# Changing a Minibinder Against a Pyridoxamine 5'-Phosphate Oxidase Family Protein

The target is a pyridoxamine 5'-phosphate oxidase family protein from the Terrabacteria group.

Target sequence: MNPIASDALATGSPSPAVTFFLGTIGPDGAPHAAGVGGLWQDGNLYFTSNAAMRKARDLAGNPACTFSVRLADIDLVLEGEATRVTETATLEQLAGRFREGGWPAQVEGDAFTAPFSAPSAGPPPWQVYRFVPRVVSGVATAEPYGATRWTF

Starting binder sequence: GVTAKDVINILKRVLKGKVDFVKDGNDLYNFFINNIDDASEEDKKELIDLIKKALDKVEKSEDPETKKYRYAFMKQLYFILRRLQQ

The two are predicted to dock like this:
Amino acid sequence: MNPIASDALATGSPSPAVTFFLGTIGPDGAPHAAGVGGLWQDGNLYFTSNAAMRKARDLAGNPACTFSVRLADIDLVLEGEATRVTETATLEQLAGRFREGGWPAQVEGDAFTAPFSAPSAGPPPWQVYRFVPRVVSGVATAEPYGATRWTF
Amino acid sequence: GVTAKDVINILKRVLKGKVDFVKDGNDLYNFFINNIDDASEEDKKELIDLIKKALDKVEKSEDPETKKYRYAFMKQLYFILRRLQQ
Repeated sequence: MNPIASDALATGSPSPAVTFFLGTIGPDGAPHAAGVGGLWQDGNLYFTSNAAMRKARDLAGNPACTFSVRLADIDLVLEGEATRVTETATLEQLAGRFREGGWPAQVEGDAFTAPFSAPSAGPPPWQVYRFVPRVVSGVATAEPYGATRWTF
Repeated sequence: GVTAKDVINILKRVLKGKVDFVKDGNDLYNFFINNIDDASEEDKKELIDLIKKALDKVEKSEDPETKKYRYAFMKQLYFILRRLQQ
């Protein structure tokens, strides 16, 4: 991962003001977009969704997806795949990171819970997804200007 | 359901530091999902103003209970704000 993109993602996530727009593929090939909150950790973006939401159903059938995000000095588009995280140790580590950020997630089974519903993730329980980027495209929105593409 | 006027009252309590993050957060969620499109133009204008003030207060708070719920509560407020500004 390019250090500039990685640093921008680490700075911009988790942040309640930043929305990552997830693009998914439906069973008929129709695109769907939804805003989610995200946690960038070790080159992967983590996000949550109730299983009944369109984005979760799309990813269950096709893990290919995109993310678009506007960060402080750069706009990023990421292409890759998102799959569920179900291993308990990983879920506990991630829940700790979400709690540090002000989202009081607790692990319940192979999902997260909390005593409230979330606007993008819906009501608990929430499946946890790991997005692994394959291609990142960036357009600088502050000097020095330019467009760049990275592949992995 | 939870009306625009109910949310206005919640936000006024947030500005006074008298928030129940779980109950009030669930009420904000209910408003967002079920009732936000019913808000009058007058109530929308008041909501936008109060949400911006509440976001600033919650972001700057050093209260431990606020810190525990900060991201979750602010995220809900941002979703409402952006929907109202469409």

All structures and outcomes here are computed rather than measured, and real binding may differ.

## 1. Candidate Y29W

Variant Y29W is predicted to bind about as well as the starting design. In the binder's helix 2, Y29 lies against target loop residues S117, A118 and P119. Tryptophan gives up P119 but hydrogen bonds to the A118 backbone, apparently an even exchange. The starting sequence remains the working design.

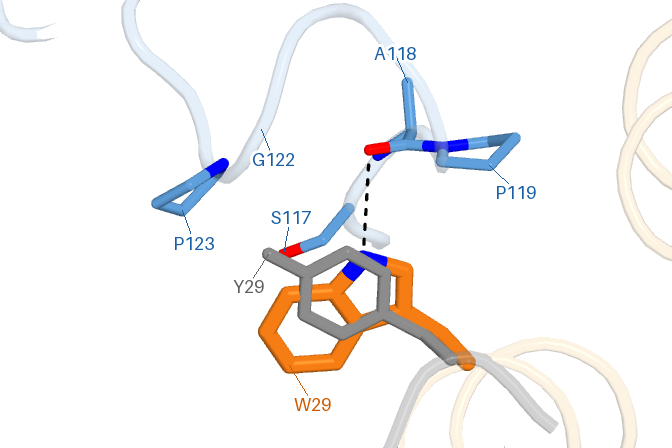
Y29W beside target S117, A118 and P119, with the old side chain gray, the new one orange and target residues blue. Here and below, any dashes link polar atoms that lie close in one sampled model; the discussion ignores those that don't recur across predictions.

## 2. Candidate N26V/K67T/Y69H

For N26V/K67T/Y69H, the model predicts severely impaired binding. Binder N26 hydrogen bonds to the target's P115 backbone and touches its F116. In helix 4, K67 grazes target G102, while Y69 rests on target P104 and F116. The variant cannot be placed reliably, so its contacts are unknown, and no single change can be blamed. None is kept.

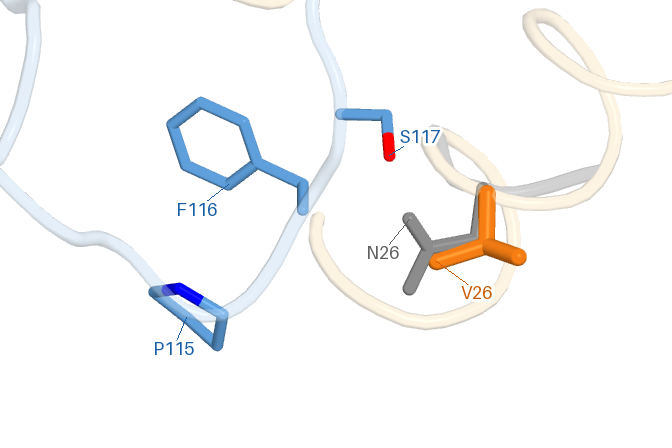
N26V laid onto the earlier design's pose, near target P115, F116 and S117.

## 3. Candidate N26G

Set against the working design, N26G has far inferior predicted binding and is dropped. Glycine removes the amide that bonds to the target's P115 backbone, and no dependable bound arrangement emerges. This isolated change suggests that asparagine helps anchor helix 2.

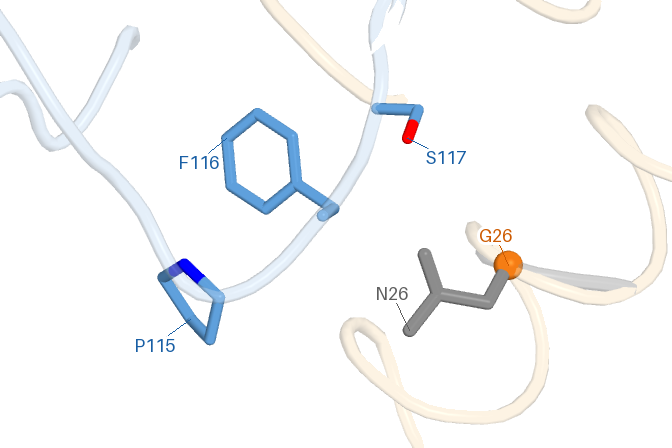
N26G overlaid on the earlier pose, with target P115, F116 and S117.

## 4. Candidate A72L/F79H/R82K

Variant A72L/F79H/R82K is modelled as a badly compromised binder. In helix 4, A72 sits against target W103 and F116, its backbone bonded to that of target G102. Binder F79 covers target P119 and S120, and binder R82 hydrogen bonds to target A17 and T19. The variant's placement is uncertain. Leucine may crowd the alanine site, but its effect is not isolated, and all three changes are discarded.

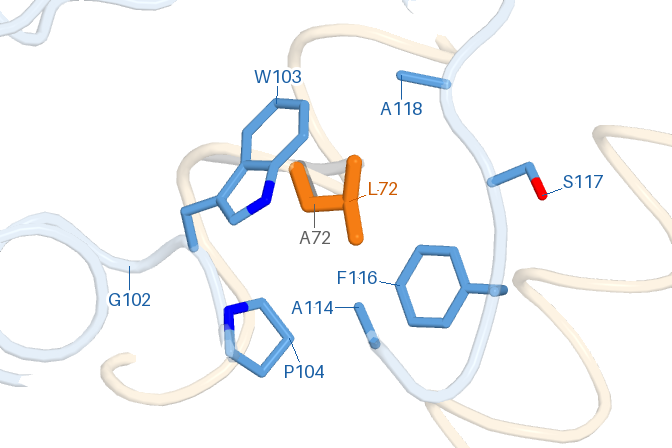
A72L among target G102, W103, P104 and F116.

## 5. Candidate K68L

The prediction for K68L is impaired binding, so lysine stays. In helix 4, K68 only brushes target G102, W103 and P104, whereas leucine settles against P104. These contacts do not explain the decline.

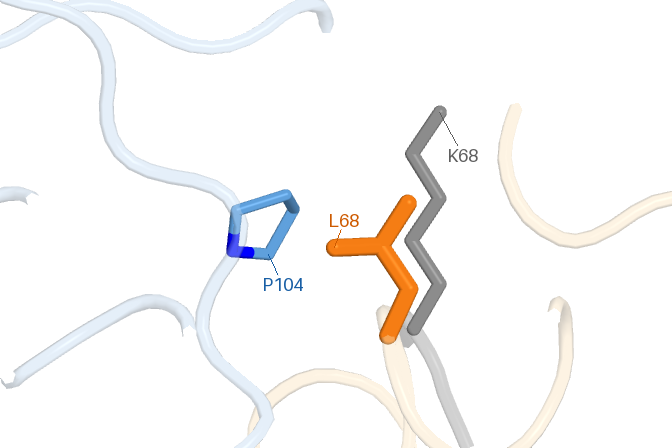
K68L beside target P104.

## 6. Candidate Y78V

Compared with the working design, Y78V has inferior predicted binding. This helix 4 tyrosine lies across target P16 and A17, while valine scarcely reaches P16. Binder Q76 gains a hydrogen bond to the target's S117 backbone, seemingly too little to replace the ring's broad contact. Tyrosine is retained.

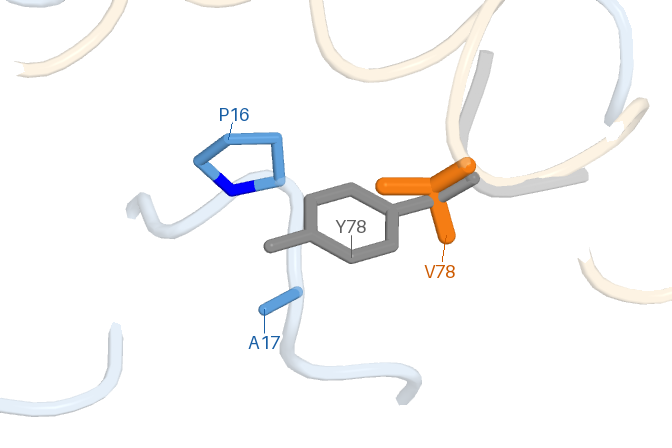
Y78V beside target P16 and A17.

## 7. Candidate F32D/Y71L/R82L

Variant F32D/Y71L/R82L is expected to be a much weaker binder and is set aside. In helix 2, F32 touches target P119. In helix 4, Y71 spans target P14, S15, P16, G102 and W103, with a backbone bond to G102. Losing both rings and adding a charge near proline could be costly, and leucine cannot make the side-chain hydrogen bonds of binder R82. With no trustworthy model of the complex, these possibilities remain unresolved.

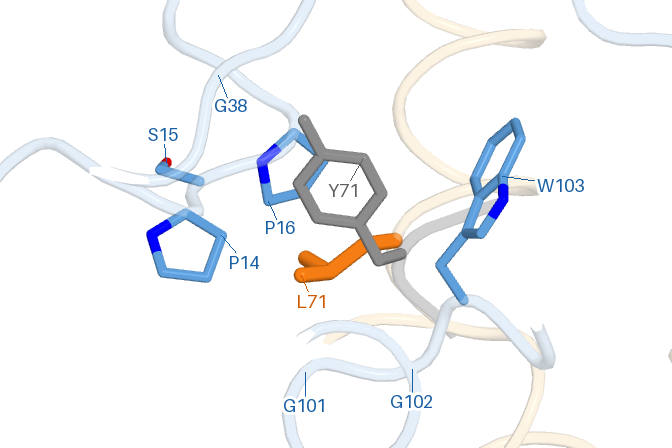
Y71L laid onto the earlier pose, near target P14, S15, P16, G102 and W103.

## 8. Candidate K75I

For K75I, the model indicates greatly impaired binding. From helix 4, K75 leans on target P16 and hydrogen bonds to the backbones of target P16 and V18. Isoleucine has no amino group to offer backbone carbonyls, which may be why the variant finds no convincing position. The change is rejected.

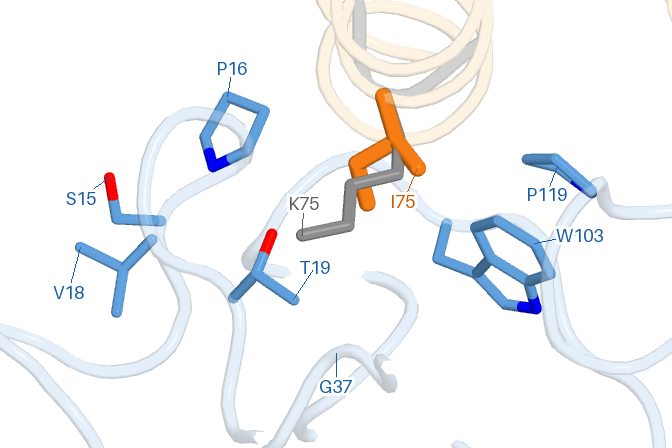
K75I overlaid on the earlier pose, with target P16, V18 and T19.

## 9. Candidate Y29I

Against the working design, Y29I is computed to be far inferior and is not kept. Isoleucine still touches target S117 but loses A118 and P119. Since tryptophan is tolerated, this position probably needs a large aromatic face that extends along the loop; hydrophobicity alone seems insufficient.

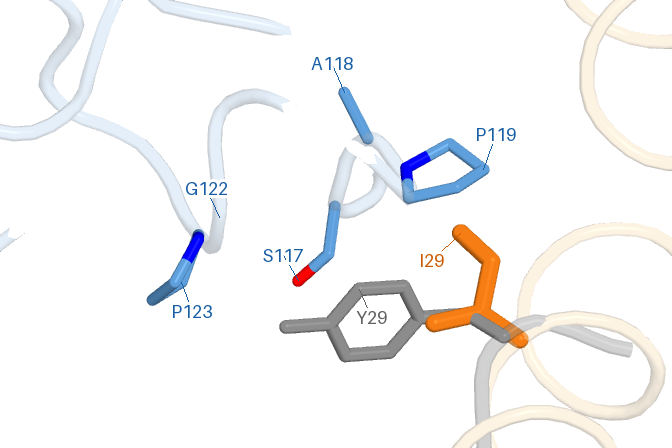
Y29I beside target S117, A118 and P119.

## 10. Candidate K67M

Variant K67M behaves in the model as roughly equivalent to the working design, which stands. Both side chains merely skim target G102, suggesting that this charge contributes little.

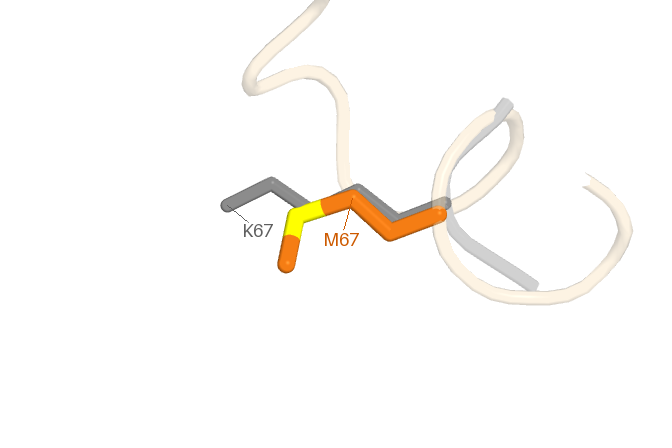
K67M, with no target residue close enough to be drawn.

## 11. Candidate F32Y/N35E/R82Q

The prediction for F32Y/N35E/R82Q is improved binding. Binder Y32 preserves the ring contact with target P119, and position 35, also in helix 2, has no lasting target contact before or after. Binder Q82 loses arginine's hydrogen bonds to target A17 and T19, while binder K75 gains one to T19. No single change can take the credit, but arginine appears dispensable here. All three enter the working design.

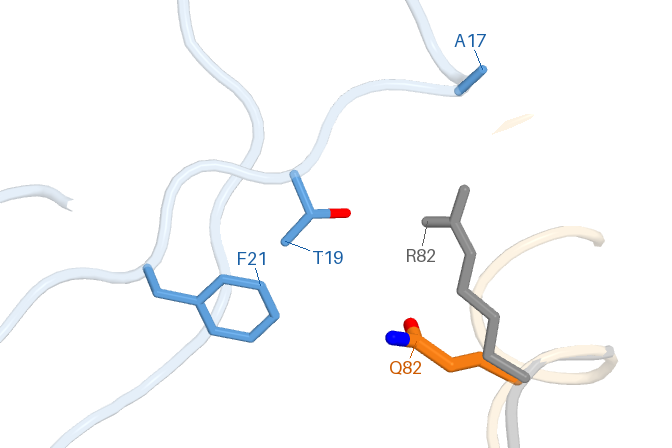
R82Q near target A17, T19 and F21.

## 12. Candidate Y69R

Set against the new working design, Y69R has far inferior predicted binding and is discarded. Tyrosine rests on target P104 and F116, whereas the arginine variant has no reliable placement. A flexible, charged side chain is probably a poor substitute for a ring on this nonpolar patch.

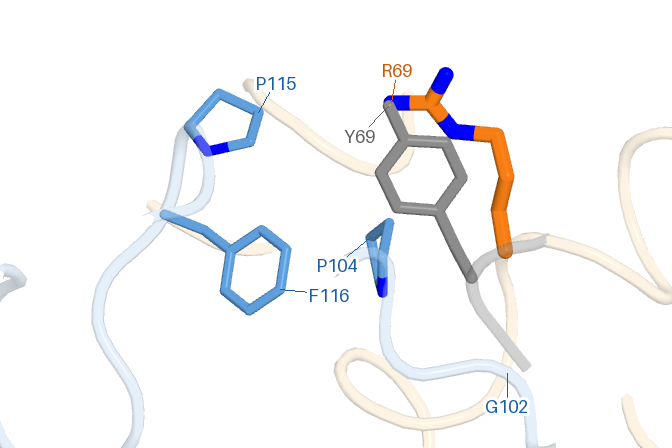
Y69R laid onto the earlier pose, near target P104 and F116.

## 13. Candidate K75I

Variant K75I, now made in the updated working design, is again modelled as severely compromised. Lysine here bonds to target T19 as well as P16 and V18, and without it the complex is once more poorly defined. The repeat supports a polar anchoring role, and K75 stays.

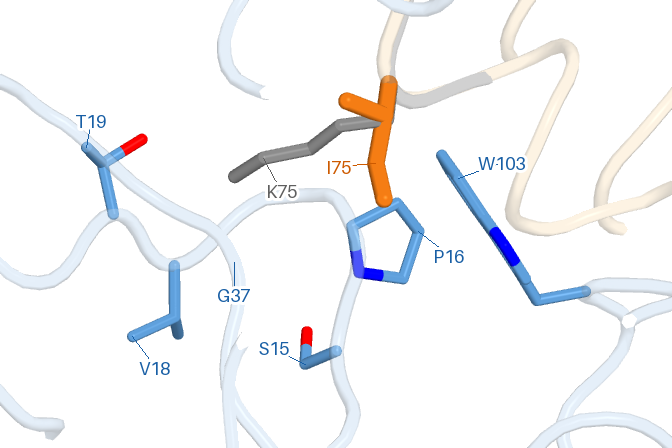
K75I overlaid on the earlier pose, beside target P16, V18 and T19.

## 14. Candidate N26G/R70Y/Y71I

For N26G/R70Y/Y71I, the model predicts sharply impaired binding. Binder N26 now bonds to the backbones of target P115 and S117. In helix 4, R70 only grazes target G102, while Y71 bridges the target loops around P16 and W103. The variant cannot be positioned with confidence and is dropped. N26G alone is very damaging in candidate 3, so this says little about the other changes.

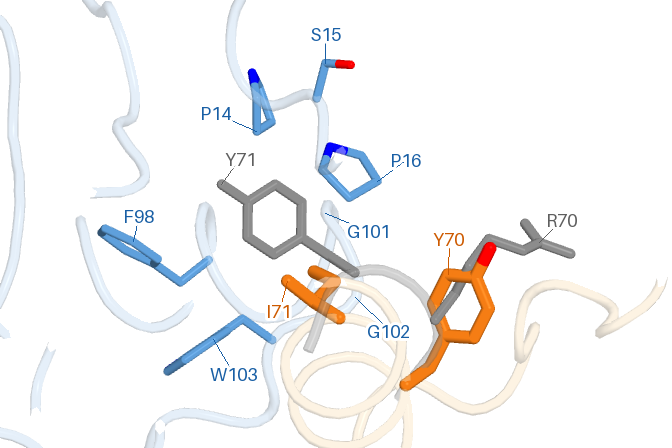
R70Y and Y71I laid onto the earlier pose, near target P14, P16, G102 and W103.

## 15. Candidate G25L

Compared with the working design, G25L has far superior predicted binding. Glycine in helix 2 makes no persistent target contact, but leucine reaches target F116, joining binder N26, Y69 and A72 around that residue. Burying more of the ring plausibly helps, and leucine may also steady the helix, since it favors helical structure more than glycine does. The change is carried forward.

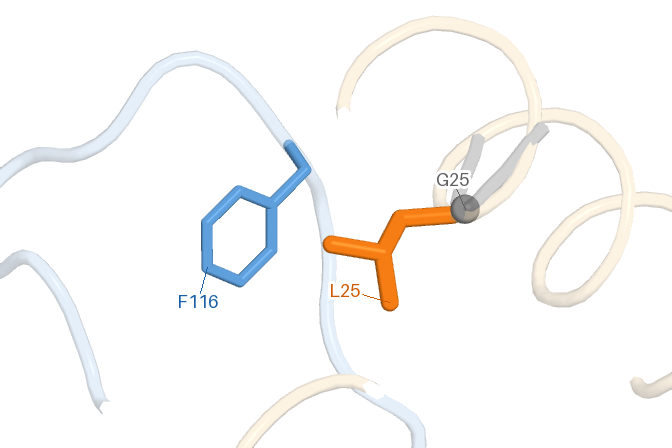
G25L beside target F116.

## 16. Candidate Q76T

Variant Q76T is predicted to be an improved binder and becomes the working design. Both side chains touch target P119 from helix 4, and the differences appear elsewhere. Binder Y71 exchanges target P14 and S15 for S13 and a hydrogen bond to the target's G38 backbone, while binder F79 gains target G35. The shorter threonine may let the helix seat differently.

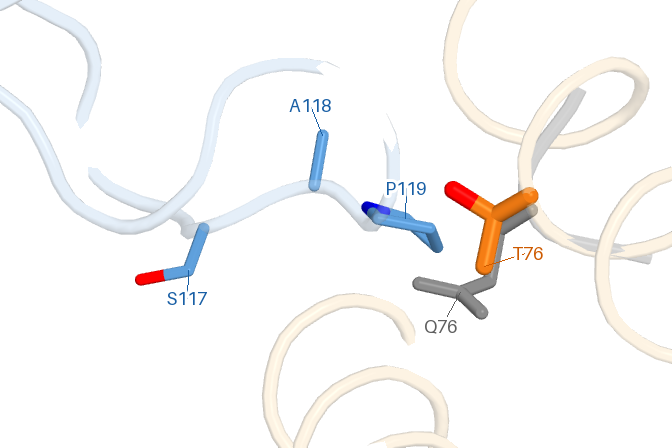
Q76T near target S117, A118 and P119.

## 17. Candidate K68Q

The prediction for K68Q is essentially unaltered binding, so lysine remains. Binder K68 now rests on target P104, while glutamine only brushes target G102, W103 and P104. Close contact here seems to matter little.

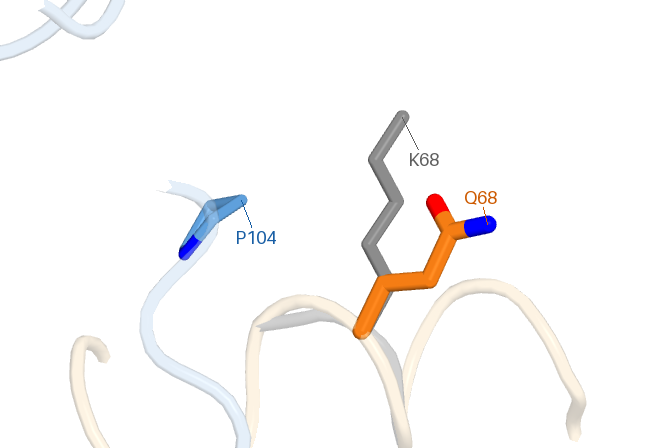
K68Q beside target P104.

## 18. Candidate K68L

Against the working design, K68L is nearly indistinguishable in predicted binding and is not adopted. Leucine maintains contact with target P104, while binder Y71 returns to target P14 and S15, releasing S13 and G38. The same change is unfavorable in candidate 5, so its effect appears to depend on the surrounding sequence.

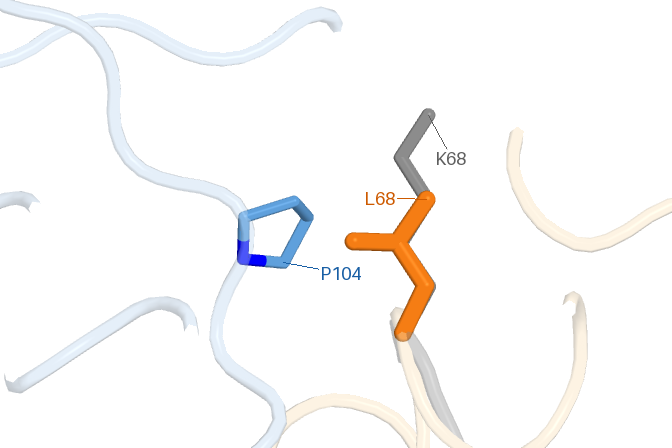
K68L next to target P104.

## The final design and what the target favors

The best design carries G25L/F32Y/N35E/Q76T/R82Q. Its interface is modelled with confidence, and its predicted binding is far better than at the start.

Final binder sequence: GVTAKDVINILKRVLKGKVDFVKDLNDLYNFYINEIDDASEEDKKELIDLIKKALDKVEKSEDPETKKYRYAFMKTLYFILQRLQQ

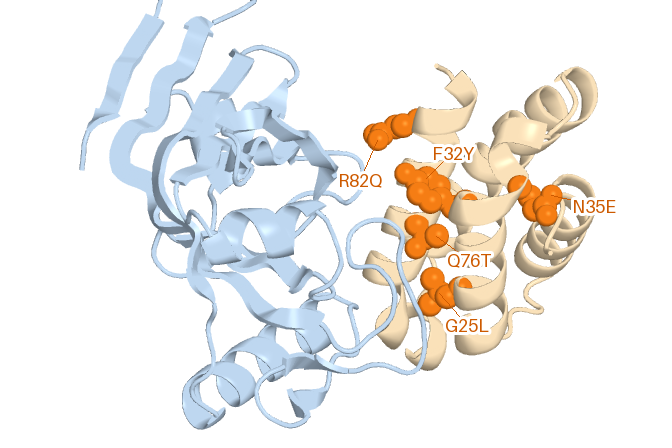
The final complex, with the target pale blue, the binder pale orange and side chains that differ from the start as orange spheres.

The predictions favor a binder whose helices 2 and 4 cover the target's proline-rich loops with rings and nonpolar side chains. Single changes support leucine at binder position 25 against target F116, tyrosine or tryptophan at 29 along target S117 and A118, tyrosine at 69 over target P104 and F116, and tyrosine at 78 over target P16 and A17. At 76, beside target P119, threonine is preferred to glutamine. Binder Y32, Y71, A72 and F79 also line the interface, although none is tested alone.

The predictions also favor hydrogen bond donors facing the loops' backbone: asparagine at binder position 26 for target P115 and S117, and lysine at 75 for target P16 and V18. Binder positions 67 and 68 offer no gain from the single changes tried, and arginine at 82 is not required. The changes to avoid are those that remove the polar anchors at 26 and 75, replace the rings at 29 or 78 with smaller branched side chains, or put arginine at 69.